Target, a carboxymuconolactone decarboxylase family protein from Pseudomonadota: MESAQRMGEYLRYRSAIGTRLSEIAILVTAREWDQQVEWAIHAPIAERSGIEPGIVAAIAQRRKSPAMLVDEALVYDFCVELHRSKRVSDVTYANALALFGEKGVVDLMGINGYYTFLAMVMNAAQTPAPASTAAPLPE

Starting minibinder: QSKLEQYIEMLLERAEDGEFSENDDRILAFLALADRLERDAEANGETQEQLQERFKQLFEAFKSLMEFFGGDDGDDFDFDALEDFWFQ

Computed backbone of the complex, before any changes:
């Protein structure tokens, strides 16, 4: 039944906040988990979605690029706080609510959680980076 | 070249060509576990029949977990297709 296909609603939260902003969350997650394969796959997707290559390079180096648009910078801050401090500050949370509403904030949390789960699986499996990967995550 | 490496190379091409599907990440994670299972099975001297049975059990467990999380369900996550890819 089509309702079972709707169980991909967390994957659909990408359309609620958009592919471009979802890719920032995915890249931050891959960076924080040192996941070379997820990074290699999603970096070109992020660029094709409209994220400037300099922003992608900055995220790979755990930096907030000054070239980020307001929405990109907000998503970056939310995701980095969530992963690194295990919390989201009141200011960042309020700003995310103002930009995305309740649904978008829940969707953003869902993206971070889902890609953390995938990164944990691949890291626990000790997935090797492919020999053809042109740009592994830098140190 | 392992089956996991073949799949990753295909995904890199899809990512560059703009043909990447949201289901591809889920399949990648499952195949990463299948790769680990195969390495462990080889180290333990398991038969191909034992490997295929463990692969089926892994698939059923992973699919149930993905359905619980509300991921994209079974249309693109097909045991027969993944078994055929992995074992041939």
């Amino acid at each position: 039944m089509e309702s079972a296909q709707r169980m991909g609603e967390y994957l659909r939260y990408r359309s609620a906040i958009g592919t471009r902003l979802s890719e920032i969350a995915i890249l931050v997650t891959a960076r924080e988990w040192d996941q070379q394969v997820e990074w290699a796959i999603h970096a070109p997707i992020a660029e094709r979605s409209g994220i400037e290559p300099g922003i992608v390079a900055a995220i790979a180096q755990r930096r907030k690029s000054p070239a980020m648009l307001v929405d990109e910078a907000l998503v970056y801050d939310f995701c980095v706080e969530l992963h690194r401090s295990k919390r989201v500050s009141d200011v960042t949370y309020a700003n995310a609510l103002a930009l995305f509403g309740e649904k978008g904030v829940v969707d953003l949390m869902g993206i971070n959680g889902y890609y953390t789960f995938l990164a944990m699986v691949m890291n626990a499996a000790q997935t090797p980076a492919p020999a053809s990967t042109a740009a592994p995550l830098p140190e | 070249q392992s089956k996991l490496e073949q799949y990753i190379e295909m995904l890199l091409e899809r990512a560059e060509d703009g043909e990447f599907s949201e289901n591809d990440d889920r399949i990648l994670a499952f195949l990463a576990l299948a790769d680990r299972l195969e390495r462990d099975a080889e180290a333990n001297g398991e038969t191909q029949e034992q490997l295929q049975e463990r692969f089926k059990q892994l698939f059923e467990a992973f699919k149930s977990l993905m359905e619980f999380f509300g991921g994209d369900d079974g249309d693109d996550f097909d045991f027969d297709a993944l078994e055929d890819f992995w074992f041939q």

The site is largely helical. Binder helix 1 covers target V37, A40, I41 and I45, helix 2 runs from target H42 and Y115 across V121 and M122, and helix 3 meets target F117. All structures and binding effects here are computed, not measured. Each variant carries replacements in the parent, the best binder so far.

## Variant 1

Binder loop residue F20 packs against target I41, H42 and I45, while A32 in helix 2 meets target M122. How do F20H and A32S fare together?

Prediction: The variant is superior by the score and becomes the parent. H20 keeps only target I45, while S32 retains M122 and hydrogen-bonds to target T127. Binder L4 gains target P128, and binder R39 bonds to target Q126. Anchoring this target loop may help, though neither replacement is isolated.

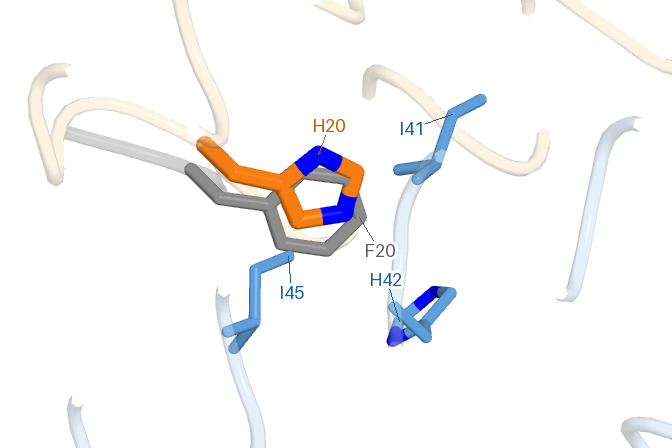
F20H beside target I41, H42 and I45, with the old side chain gray, the new one orange and target residues blue. Throughout, dashed lines are the polar contacts of just the one model drawn; the text goes by what most predictions agree on, which may be fewer bonds.

## Variant 2

In helix 2, E22 grazes target R12 and Y115, and R26 rests on target Y114. What follows from E22P with R26F?

Prediction: The score is about level, so the parent stays. P22 packs against target E9 and Y13, but F26 only brushes Y114 and L118, and binder R39 loses target Q126. Gains and losses may cancel.

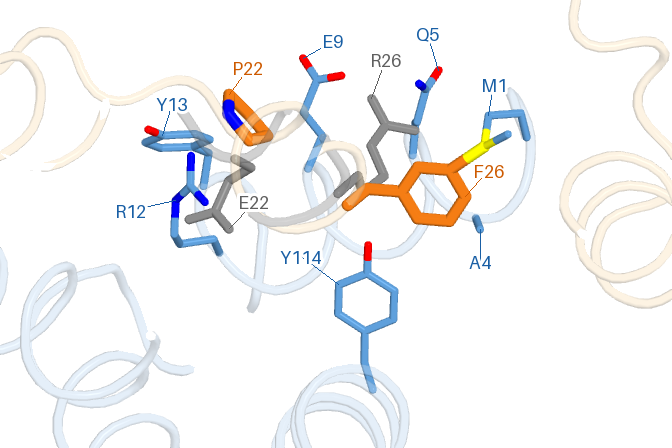
E22P and R26F near target E9, R12, Y13 and Y114.

## Variant 3

L33 in helix 2 contacts target V121. What does the larger ring of L33F do?

Prediction: By the score it is inferior, and is dropped. F33 reaches target V121 and A125, and binder E22 pairs with target R12, but binder R39 loses target Q126. The ring may be too bulky here.

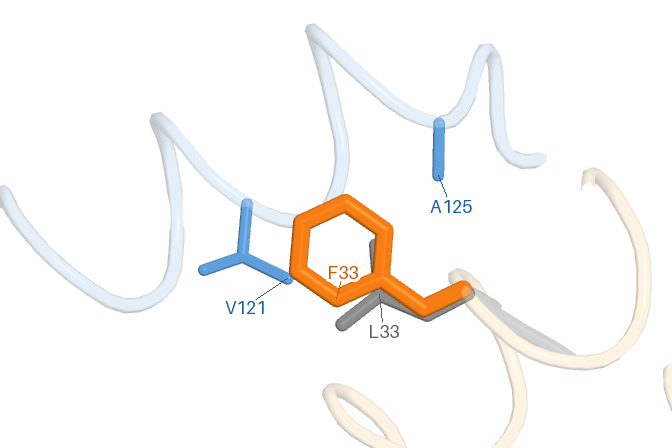
L33F with target V121 and A125.

## Variant 4

Binder loop residue G71 has no lasting target contact. Does G71V change anything?

Prediction: The variant roughly ties with the parent and is not kept. V71 packs against target Y114, apparently too little to matter alone.

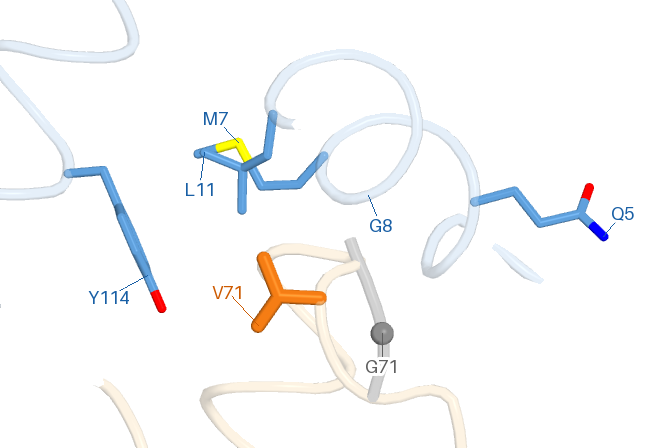
G71V near target M7, L11 and Y114.

## Variant 5

E9 in helix 1 hydrogen-bonds to target S132, loop residue H20 touches target I45, and L33 in helix 2 meets target V121. How do E9L, H20E and L33M compare?

Prediction: They are about equivalent by the score, and the parent stands. L9 packs on target P130, E20 adds a salt bridge to target R48, and M33 keeps V121. Lost hydrogen bonds to target S132 and Q126 may offset the gains.

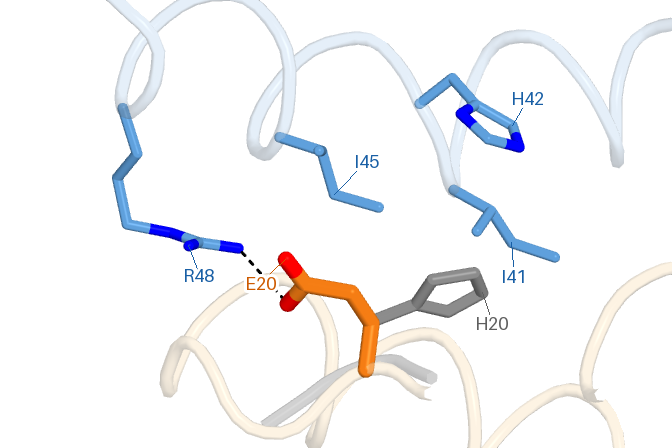
H20E with target I41, H42, I45 and R48.

## Variant 6

Neither N23 in helix 2 nor loop residue D72 steadily touches the target. What comes of N23L with D72P?

Prediction: The pair is inferior by the score and is discarded. Neither new residue makes steady contact, so the interface offers no explanation.

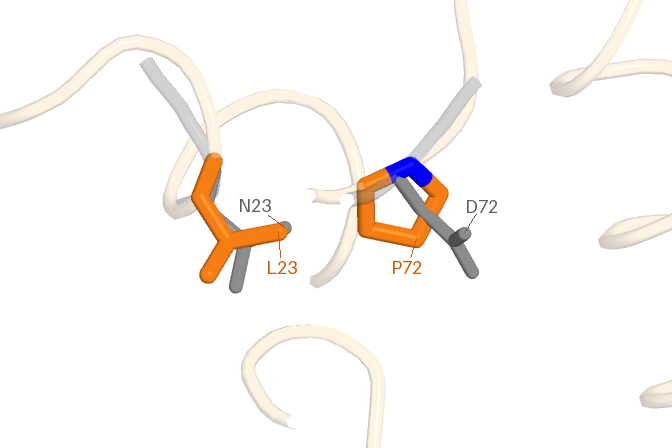
D72P and N23L, with no target residue close enough to show.

## Variant 7

E22 in helix 2 skims target R12 and Y115, while loop residue D73 has no stable partner. What about E22P with D73S?

Prediction: The score hardly moves, and the parent remains. Neither new residue holds a target contact, suggesting these two charges contribute little.

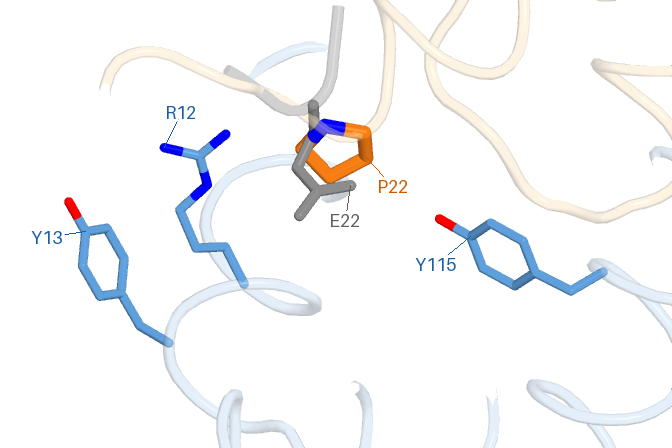
E22P near target R12, Y13 and Y115.

## Variant 8

L28 in helix 2 packs against target V37 and M122, and loop residue G70 grazes the target's N-terminal region. How do L28V and G70Y fare?

Prediction: This variant is inferior by the score and is set aside. Y70 reaches target Y114, but V28 barely meets the target. The binder shifts, and its L11 and A15 leave target I41. Either the shortened leucine or the lost glycine flexibility could be responsible.

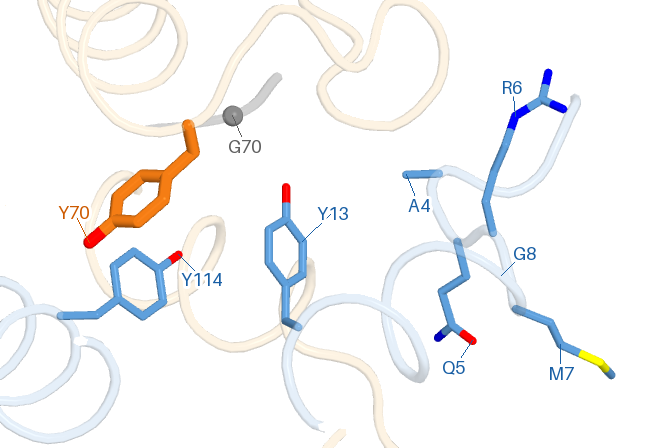
G70Y near target Q5, M7, Y13 and Y114.

## Variant 9

M66 in helix 3 rests against target F117. What is the effect of the branched side chain in M66I?

Prediction: It is on a par with the parent, which stays. I66 only brushes F117, while binder F62 gains target V121, perhaps compensating.

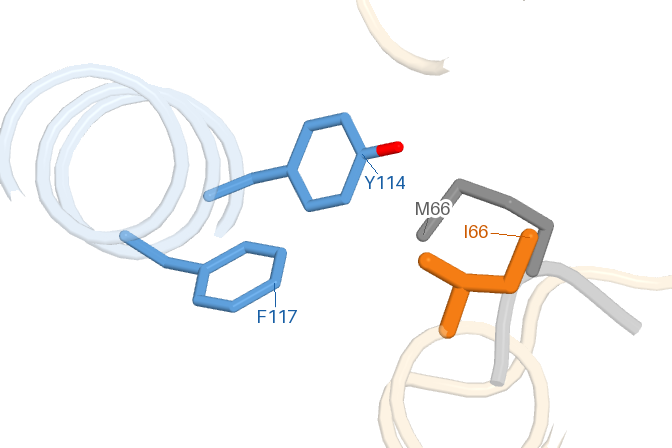
M66I with target Y114 and F117.

## Variant 10

L4 in helix 1 contacts target P128, and M66 in helix 3 contacts target F117. What happens with L4Y and M66R?

Prediction: The score marks them inferior, and both are dropped. Y4 moves to target T127, R66 has no steady partner, and binder S32 bonds to T127 through backbone instead. Charged arginine probably suits the aromatic patch poorly, though tyrosine may share the blame.

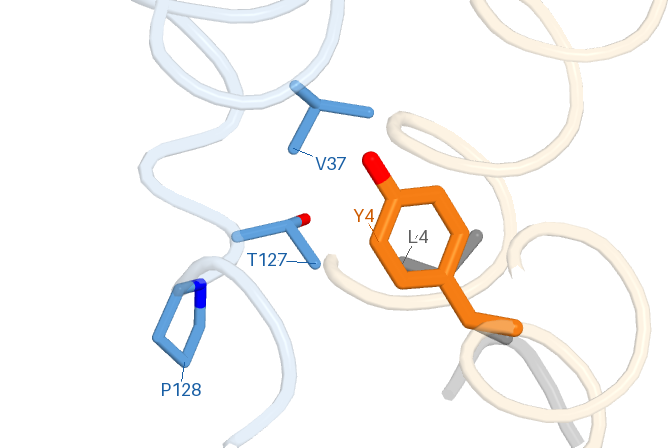
L4Y with target V37, T127 and P128.

## Variant 11

D17 in helix 1 grazes target R48, and R26 in helix 2 lies against target Y114. How do D17E and R26W perform?

Prediction: Inferior by the score, they are not kept. E17 still only grazes R48, and W26 scarcely meets Y114 or L118. Binder I8 loses target P130 and binder R39 loses target Q126, which may explain the decline.

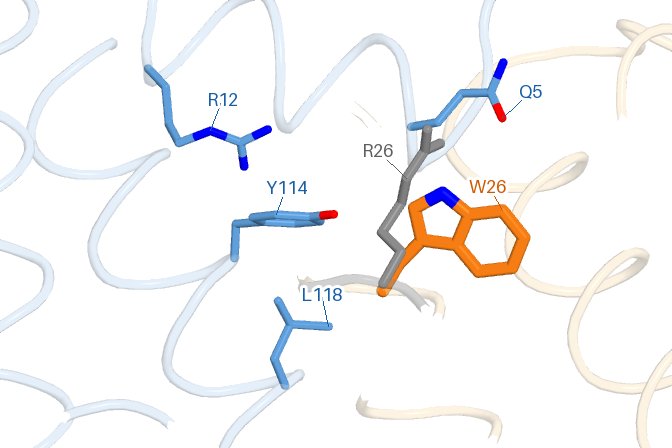
R26W near target R12, Y114 and L118.

## Variant 12

L65 in helix 3 packs against target F117, while loop residues G71 and D72 lack steady contacts. What do L65I, G71V and D72P do together?

Prediction: The combination is superior by the score and becomes the parent. I65 keeps F117, P72 packs on target Y10, V71 brushes it, and binder M66 gains target Y114. A stiffer, less polar loop may suit these tyrosines. However, G71V alone was neutral and D72P lost ground alongside N23L, so no single replacement earns the credit.

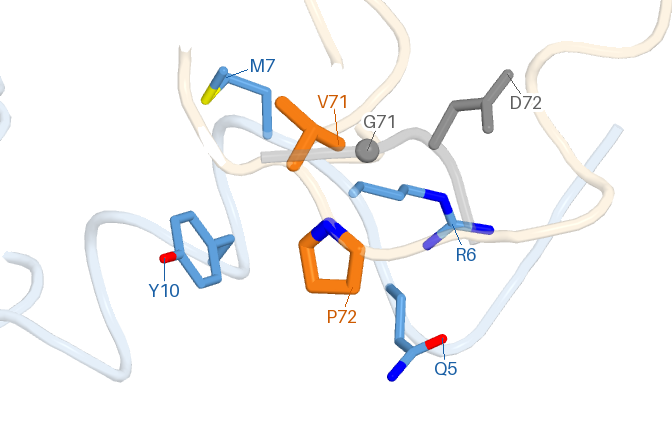
G71V and D72P near target M7 and Y10.

## Variant 13

E22 in helix 2 now has no lasting target contact. Does E22S matter?

Prediction: The score is essentially unchanged, as is the parent. S22 also lacks a steady partner, consistent with a peripheral position.

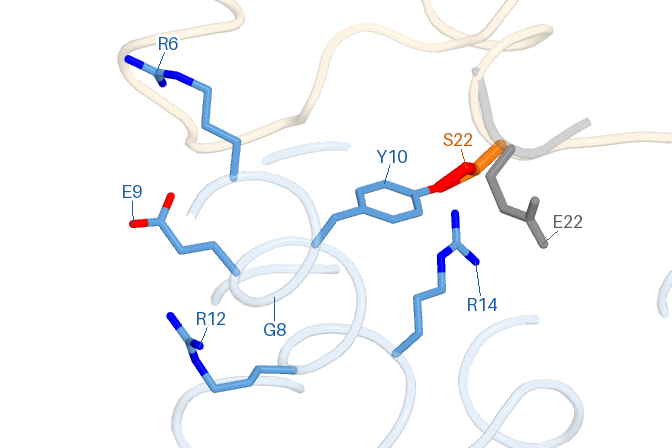
E22S near target Y10, R12 and R14.

## Variant 14

L12 in helix 1 packs against target A40, I41 and P130. S32 in helix 2 touches target M122 and hydrogen-bonds to T127. What follows from L12K with S32A?

Prediction: The result is inferior by the score and is rejected. K12 trades its packing for a hydrogen bond to target S132, while A32 keeps M122 but has no hydroxyl for T127. Either loss could account for it.

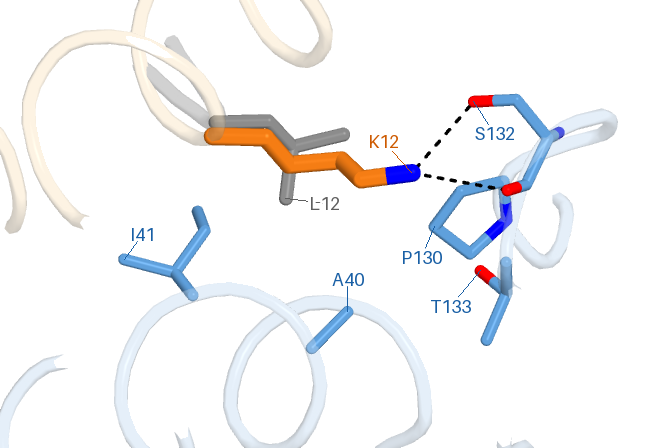
L12K with target A40, I41, P130 and S132.

## Variant 15

In helix 1, L11 contacts target I41 and E16 contacts target P44. How do L11A and E16A fare?

Prediction: The variant is superior by the score and is carried forward. A11 barely reaches I41, the backbone of A16 bonds to target R48, and binder L28 moves from target M122 to I41. Small, helix-favoring alanines may let the helices settle closer.

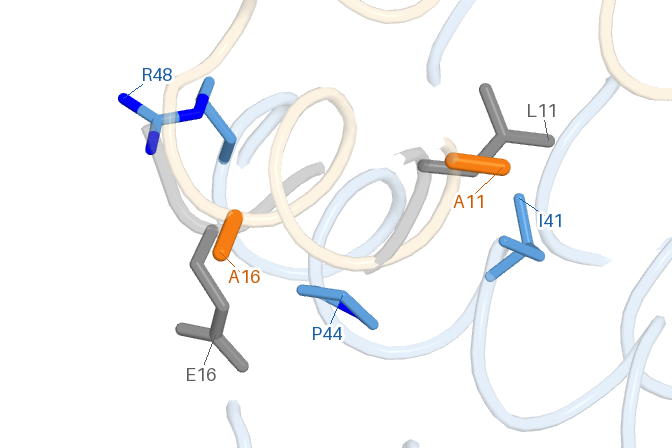
E16A and L11A with target I41, P44 and R48.

## Variant 16

Loop residue G18 skims target R48, and A29 in helix 2 sits against target V121. What do G18W and A29I bring?

Prediction: They are far inferior by the score and are discarded. W18 packs on target R48 and S49, and I29 on target F117, L118 and V121. Yet the binder shifts, separating its D25, L28 and F62 from their packing partners, target H42, I41 and F117. The added bulk probably pries the interface apart.

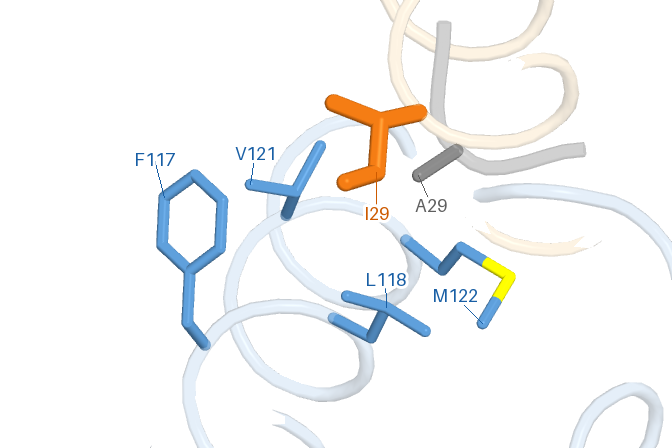
A29I with target F117, L118, V121 and M122.

## Variant 17

Loop residue S21 has no steady contact. In helix 2, E22 grazes target Y10 and R14, and R26 grazes target Y114 and L118. How do S21T, E22P and R26F compare?

Prediction: By the score the trio is inferior, so the parent stays. T21 stays clear, P22 packs on target R12 and Y13, and F26 only brushes Y114. The last two were neutral earlier, so S21T or the changed parent may matter; the contacts do not say.

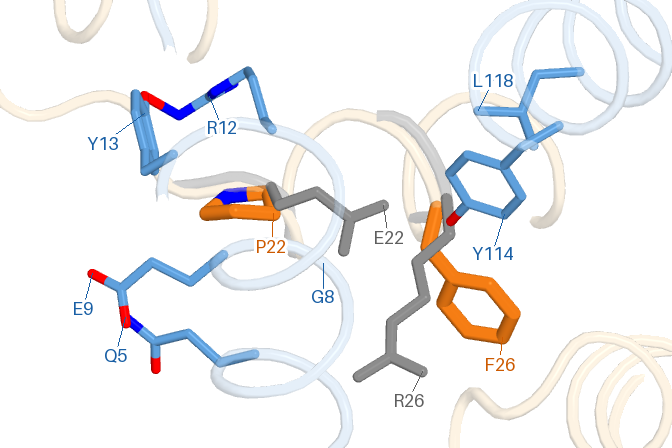
E22P and R26F near target R12, Y13, Y114 and L118.

## Variant 18

L58 in helix 3 makes no steady target contact. What does L58A do?

Prediction: It is superior by the score and is kept. A58 also stays clear, but binder F69 gains target G113 while binder L33 leaves target V121. The effect is presumably indirect, through repacking of the binder's helices.

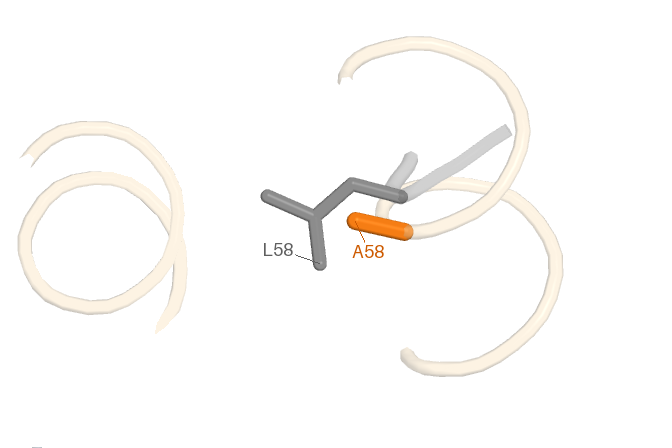
L58A, with no target residue close enough to show.

## What the target wants

The best design is variant 18, far superior to the start by the score, with a confidently predicted interface. It carries L11A, E16A, F20H, A32S, L58A, L65I, G71V and D72P.

Final sequence: QSKLEQYIEMALERAADGEHSENDDRILAFLSLADRLERDAEANGETQEQLQERFKQAFEAFKSIMEFFGVPDGDDFDFDALEDFWFQ

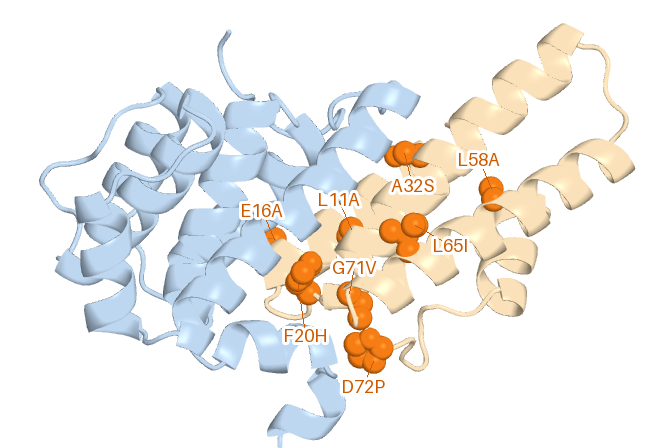
The final complex, target pale blue and binder pale orange, with side chains changed from the start as orange spheres.

The predictions favor two nonpolar patches. Binder I8, L12, A15 and L28 cover target V37, A40, I41, I45 and P130. Binder F62, I65, M66 and F69 gather around target F117, with binder V71 and P72 extending this patch to target Y10. Between the patches, small binder residues fit: alanine at 29 against target L118 and V121, and serine at 32, bonding to target T127.

Polar anchors complete the modelled interface. Binder D25 bonds to target H42 and Y115, and binder R36 and R39 to the backbone of target A124 and A125, although none of the three was varied.

The predictions disfavor phenylalanine at binder position 33. Less certainly, because the replacements came in pairs, they disfavor bulk at 18 and 29, positive charge at 12 and 66, and a shorter side chain at 28. Above all, they disfavor extra contacts gained by displacing the binder from its existing ones.